Researcher: The target is Si:dkeyp-101e12.1 from Ovalentaria, with this sequence: MRLTTIPLTSKFLGELDRQTDNLMKVFNSKGGAAGRKMAAIMAQMDNNEDINVRRDCVLSCLSIYLNEDLDTLVKEHVDIDSREAEADIAEKTMGIYTVRAEGHGPDGPGDGRFADVGVVLEGVEVLHSLQSVSHACVMLYGLIYALNLSYPKNLKRTFEVYQKILMDLDSTKLSPKVQALKLKLLQ

The starting minibinder, 69 residues long, is: VEKRERLLRRRKKTKEKLIELVKKLFRRRLKKGGKDRKEIIEEYDKAFDIVKQIFEEYLEELDEEEERK

Modelled complex:
Amino acid sequence: MRLTTIPLTSKFLGELDRQTDNLMKVFNSKGGAAGRKMAAIMAQMDNNEDINVRRDCVLSCLSIYLNEDLDTLVKEHVDIDSREAEADIAEKTMGIYTVRAEGHGPDGPGDGRFADVGVVLEGVEVLHSLQSVSHACVMLYGLIYALNLSYPKNLKRTFEVYQKILMDLDSTKLSPKVQALKLKLLQ
Amino acid sequence: VEKRERLLRRRKKTKEKLIELVKKLFRRRLKKGGKDRKEIIEEYDKAFDIVKQIFEEYLEELDEEEERK
């Protein structure tokens, strides 16, 4: 089948990396509140050479560009073993969690940002110790595809881009927003 | 050492949870009815193969990261 013959992580992240320059041009051309929000995120890329910081920033900007918000999928916890974290996870149909690295604030070097990054499905932590939020998005996308689940309601266009532009899976019917983005990336 | 062993136990438990989740989802689909049972079983087999591949890639990423240290 299509995904079983495609290396998920390398295809997703490789295409993301390949499209990053063009995506940033598209993001930079957007004005208003969304444009300012994306500009702030892209400034974080200038302060860090780590590729996973870049990937995380680009994916976050992508969701904002599409009038969505990837942060609604991501929840930071201080201690993943706490009762608060357990209760939060148990109530999620799907999500991503992060745990900030000890002694490294939000401004720390790339690899030092997180002590843990994981994926939650149906109230269960199904993956942990991922390298970045981007890797969590890749894995969550792959599981959604494999299990024939619905995309998160507030990220439908974001996941459509993952599917139809980054993975090139069933890419013959694009929504108007995603089609417009694809045309801008071809220029 | 103790942190590595705890991490490996966590990975094994997480794999078991993922496998049980896949089974639970497809048992639920079989119980709903209205869809061809043979088709659902075939979908389960394909889903399991893809999930196995995803988990193998996840493990490879973890091993590569550890080697870079």

Where does it sit?

Modeller: Its two helices cover a hydrophobic target patch around Leu8, Leu143 and Leu147, and the neighbouring strand and loops from Glu122 to Gln131. All structures and binding effects here are predicted by computation, not measured. Each design is compared with its parent, the best binder so far.

Researcher: Take R11K+K17M+L18I+L25A. In order, the original residues touch the target's His128, Val124, Val126 with Leu143, and Glu122 with Leu147. Does this design bind more tightly?

Modeller: No, far less tightly, by prediction. Binder Lys11 and Met17 keep the old contacts, but Ile18 and Ala25 only graze the target. Lost leucine packing is the likely cause, though no substitution is isolated.

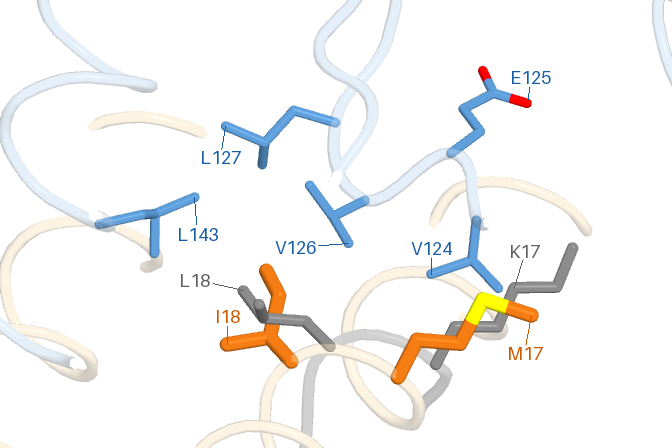
L18I and K17M near target Val124, Val126 and Leu143, with old side chains gray, new ones orange and target residues blue. The close-ups each come from a single predicted structure, whose polar contacts are dashed; some don't hold up in repeat predictions, and the text doesn't count them.

Researcher: Binder Arg11 hydrogen-bonds to target His128 through backbone, while Glu57 lies against target Pro7 and hydrogen-bonds to Leu8 and Thr9. Is R11Y+E57V affinity-enhancing or affinity-reducing?

Modeller: It is expected to be strongly reducing. The tyrosine keeps the His128 bond, but valine cannot make glutamate's hydrogen bonds, which probably explains the loss.

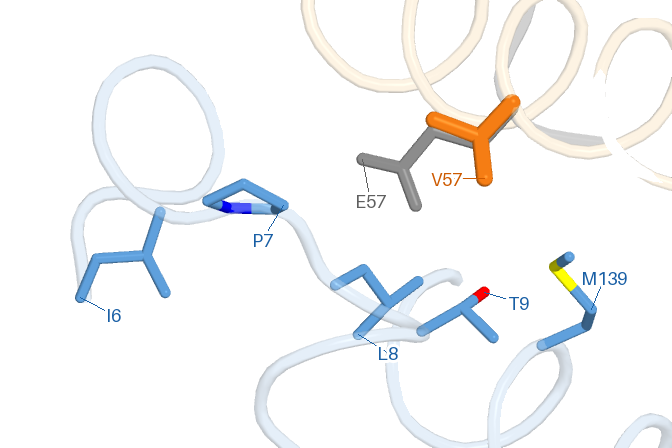
E57V beside target Pro7, Leu8 and Thr9.

Researcher: Binder Ile54 nestles against target Leu8, Gly142 and Leu143. Would binding be better or worse after I54V?

Modeller: Far worse, in the prediction, and no reliable bound arrangement emerges. Valine is just one carbon smaller, suggesting that this hydrophobic spot needs filling.

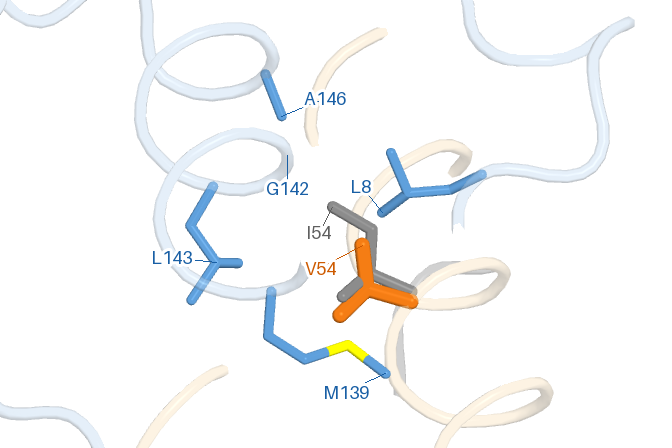
I54V among target Leu8, Gly142 and Leu143.

Researcher: Imagine only Y58Q, replacing a ring that touches target Leu127, His128 and Leu130 and bonds to the His128 backbone. How would affinity compare?

Modeller: Predicted affinity is lower. Glutamine keeps the hydrogen bond but loses the packing, and several other contacts shift. Either could contribute.

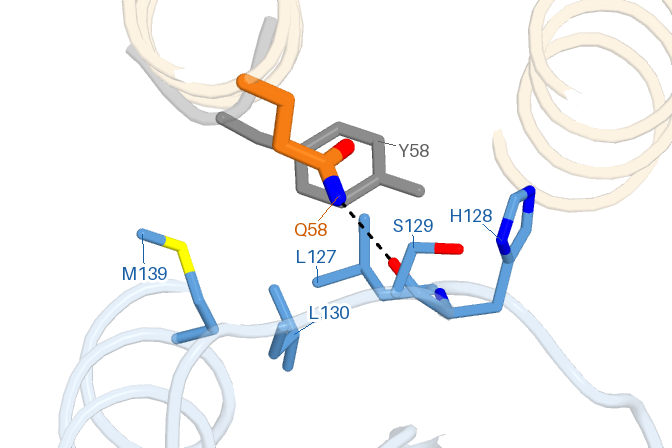
Y58Q beside target Leu127, His128 and Leu130.

Researcher: Binder Ala47 grazes target Ala146 and Leu147, and Ile50 rests on target Leu3, Thr4 and Ala146. Would A47T+I50Y raise or lower binding?

Modeller: Lower it, the prediction says. Threonine adds a bond to the Ala146 backbone and tyrosine keeps isoleucine's partners, so the local contacts don't explain the decline.

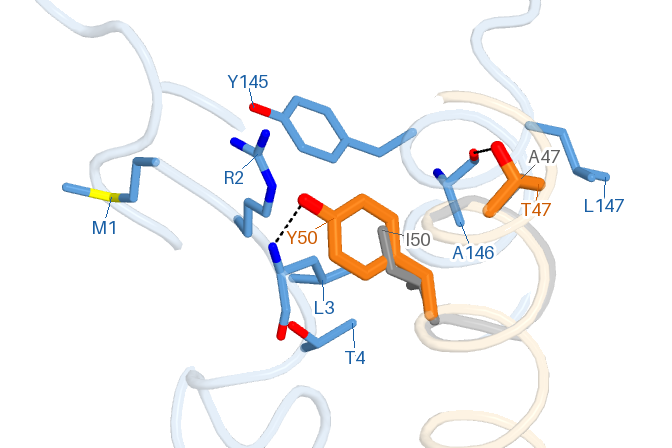
I50Y and A47T near target Leu3, Thr4 and Ala146.

Researcher: Binder Glu65 hardly reaches target Gln131. Does the E65R design bind more tightly?

Modeller: Yes, it is predicted to, and it becomes the parent. Arginine lies along Gln131 and hydrogen-bonds to the target's Ser129 backbone. Its longer reach and hydrogen-bond donors probably suit this loop.

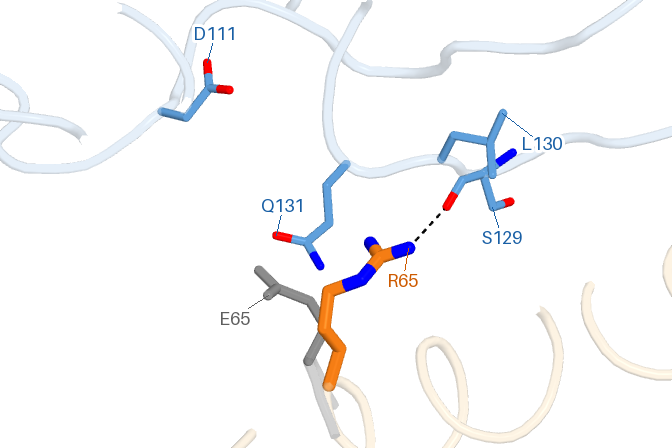
E65R beside target Ser129 and Gln131.

Researcher: In V51T+Y58F+E61A+R65V, the old valine touches target Leu143 and Leu147, while the other three hydrogen-bond to target His128, Gln131 and Ser129, respectively. Enhancing or reducing?

Modeller: Expected to be reducing. Phenylalanine preserves the ring packing, but those hydrogen bonds vanish, and threonine makes only glancing contact. The cost may be shared.

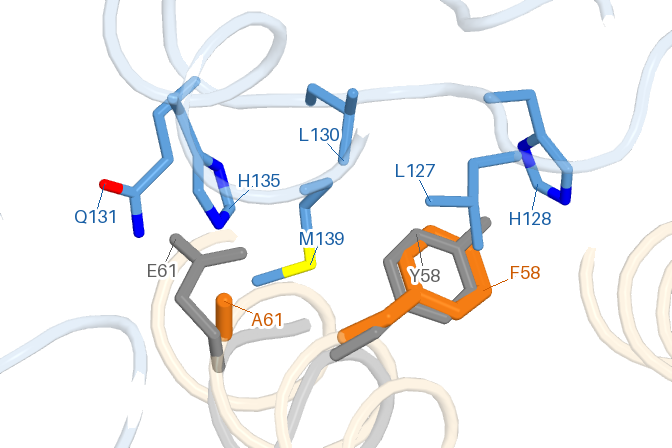
Y58F and E61A near target His128, Gln131 and His135.

Researcher: Binder Lys17 touches target Val124, and Ile50 now touches target Thr4, Tyr145 and Ala146. Better or worse after K17R+I50K?

Modeller: Better, as computed, and both carry forward. Arginine keeps Val124 and adds a salt bridge and backbone hydrogen bond with target Glu125, while lysine rests on target Leu3 and Ala146. The charge pairing plausibly helps, but the two effects can't be separated.

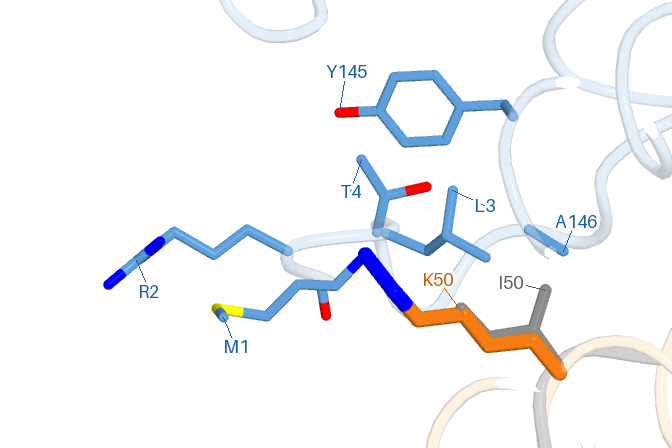
I50K near target Leu3, Tyr145 and Ala146.

Researcher: Imagine only E60Q, at a position with no lasting target contact. How would affinity compare?

Modeller: Predicted affinity is roughly unchanged, so the parent stays. Glutamine finds no partner either, which is probably why the charge matters little.

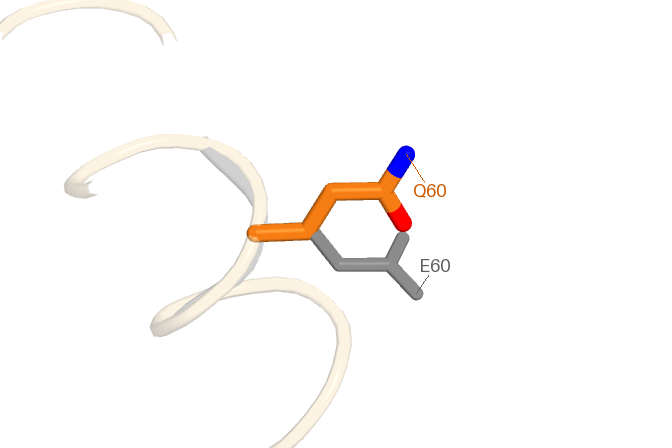
E60Q, with no target residue close enough to draw.

Researcher: Binder Thr14 touches target Glu125, Val126 and His128, and Leu25 touches target Glu122, Leu147 and Leu149. Binder Lys24 and Glu39 have no stable partners. Would T14Y+K24R+L25I+E39I raise or lower binding?

Modeller: Raise it, by prediction, making this the parent. Binder Tyr14 spans target residues 125 to 128 and hydrogen-bonds to Glu125. Binder Arg24 gains a salt bridge and backbone bond with Glu122, Ile25 retains only Glu122, and Ile39 stays free. The added bonds to acidic residues may account for the gain.

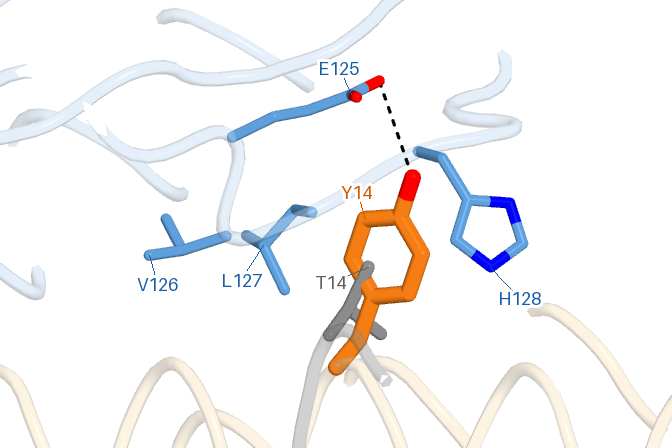
T14Y along target Glu125 to His128.

Researcher: Binder Leu21 and Ile25 lean on target Glu122, the leucine also on Leu121. Binder Arg28 salt-bridges Glu122, and Glu61 bonds to target Thr9. Does L21R+I25R+R28H+E61N bind more tightly?

Modeller: No, far less tightly in the prediction, with no dependable placement to inspect. Putting charged arginines where hydrophobic side chains pack is one possible cause.

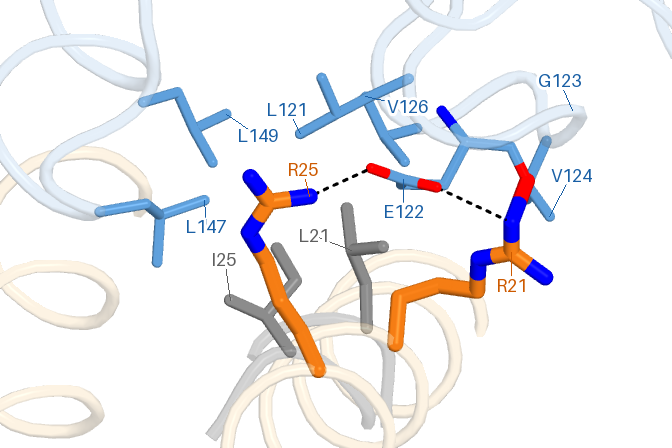
L21R and I25R near target Leu121, Glu122 and Leu147.

Researcher: Y14T+E16K replaces the tyrosine spanning target Glu125 to His128 and a glutamate with no steady contact. Enhancing or reducing?

Modeller: Expected to be neither, so the parent stays. Threonine bonds to His128, lysine remains unpaired, and binder Arg10 regains a salt bridge with Glu125, perhaps compensating for the ring.

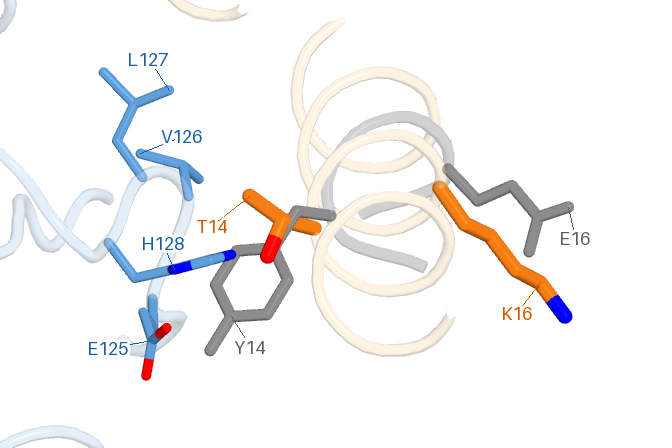
Y14T and E16K with target Glu125 to His128.

Researcher: Binder Ile54 still meets target Leu8, Gly142 and Leu143, and Phe55 meets target Leu127. Better or worse after I54M+F55L?

Modeller: Neither; modelled binding is similar, and the parent is kept. Methionine holds all three partners and adds target Met139, while leucine scarcely reaches Leu127. A long hydrophobic side chain seems to fill the spot adequately.

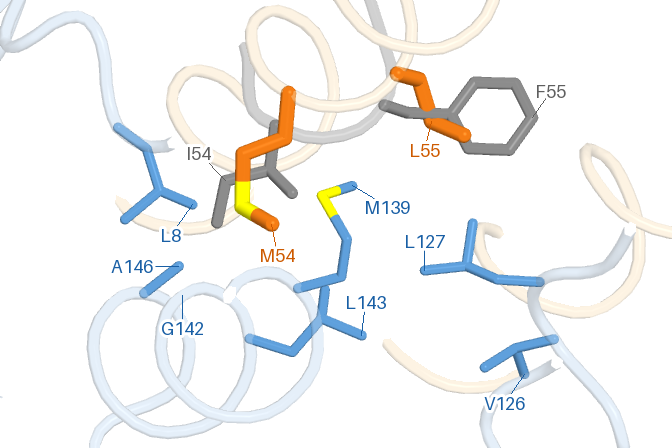
I54M and F55L near target Leu127, Met139 and Leu143.

Researcher: Imagine only L7V, where the leucine has no persistent target contact. How would affinity compare?

Modeller: Comparable, as computed, so it isn't adopted. Valine also stays off the target, presumably leaving the interface undisturbed.

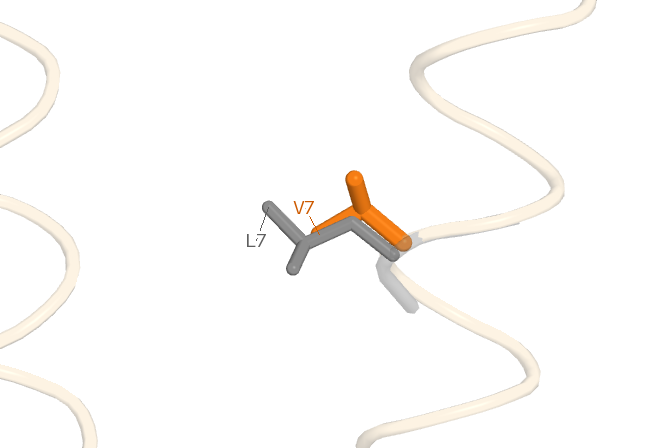
L7V, with no target residue near enough to show.

Researcher: Binder Tyr14 covers target Glu125 to His128, while Tyr58 bonds to His128 and touches target Leu127, Leu130 and Met139. Would Y14T+Y58A raise or lower binding?

Modeller: Neither; predicted binding is about the same, and the parent stays. Threonine still packs along the strand, alanine makes little contact, and binder Arg10 gains bonds to target Tyr97 and Glu125. The ring at 58 appears dispensable here, so lost packing may not fully explain Y58Q.

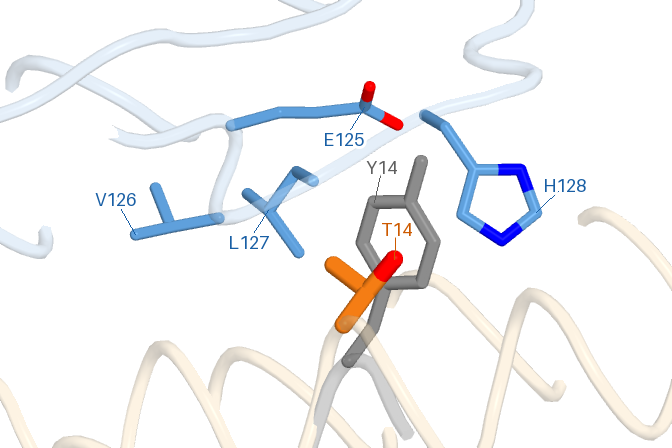
Y14T beside target Val126, Leu127 and His128.

Researcher: Binder Val51 sits against target Leu143 and Leu147. Does the V51A design bind more tightly?

Modeller: No, it is predicted to bind less tightly. Alanine only brushes those leucines, as threonine does at this position, suggesting that they need a hydrophobic partner with enough bulk.

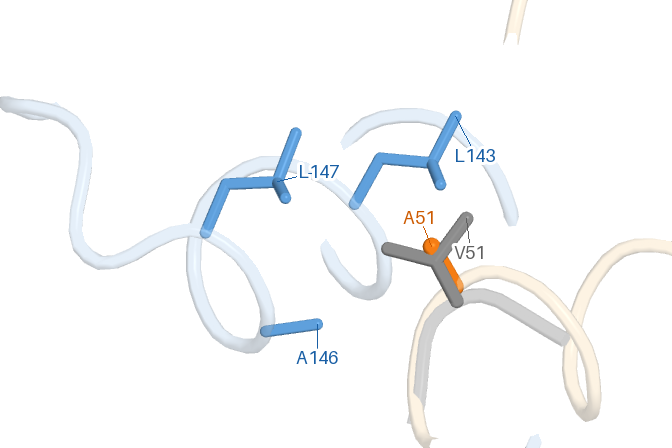
V51A beside target Leu143, Ala146 and Leu147.

Researcher: I54V+Y58A trims the isoleucine on target Leu8, Gly142 and Leu143, and the tyrosine on target Leu127, His128, Leu130 and Met139. Enhancing or reducing?

Modeller: Expected to be reducing. Valine gains Met139 but loses Leu8, and alanine retains only Met139. Since Y58A is tolerated alongside Y14T and I54V alone does badly, valine is the likelier cause.

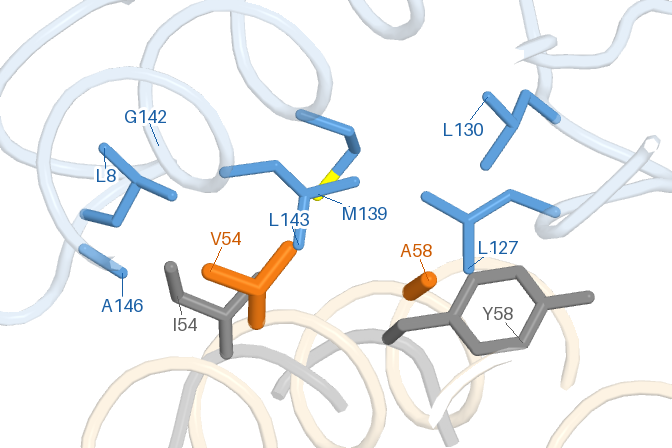
I54V and Y58A near target Leu8, Met139 and Leu143.

Researcher: Which design is best overall?

Modeller: The one carrying T14Y+K17R+K24R+L25I+E39I+I50K+E65R. It is predicted to bind far better than the start, with a confidently modelled interface. Its sequence is: VEKRERLLRRRKKYKERLIELVKRIFRRRLKKGGKDRKIIIEEYDKAFDKVKQIFEEYLEELDEREERK

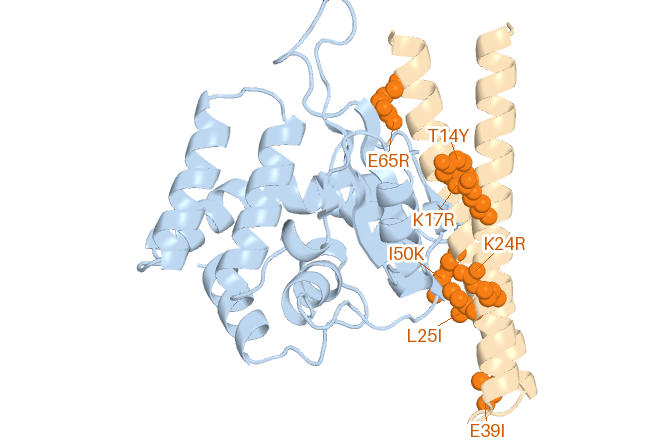
The final complex, with the target pale blue, the binder pale orange and side chains that differ from the start as orange spheres.

Researcher: What does this target want from a binder?

Modeller: The predictions favor a well-filled hydrophobic centre: binder Val51 against target Leu143 and Leu147, and isoleucine, or perhaps methionine, at 54 reaching target Leu8. Combined substitutions also point to keeping binder Leu18 and Leu21 for packing, and Glu57 for hydrogen bonding to the target's Leu8 backbone.

Around that centre, they favor arginine at binder position 65 for the target's Ser129 loop, and probably at 17 and 24 for target Glu125 and Glu122. Binder position 14 accepts tyrosine or threonine, and tyrosine suits 58, though its value depends on context. They disfavor shrinking 51 or 54, glutamine at 58 and, less certainly, valine at 57 or arginines at 21 and 25.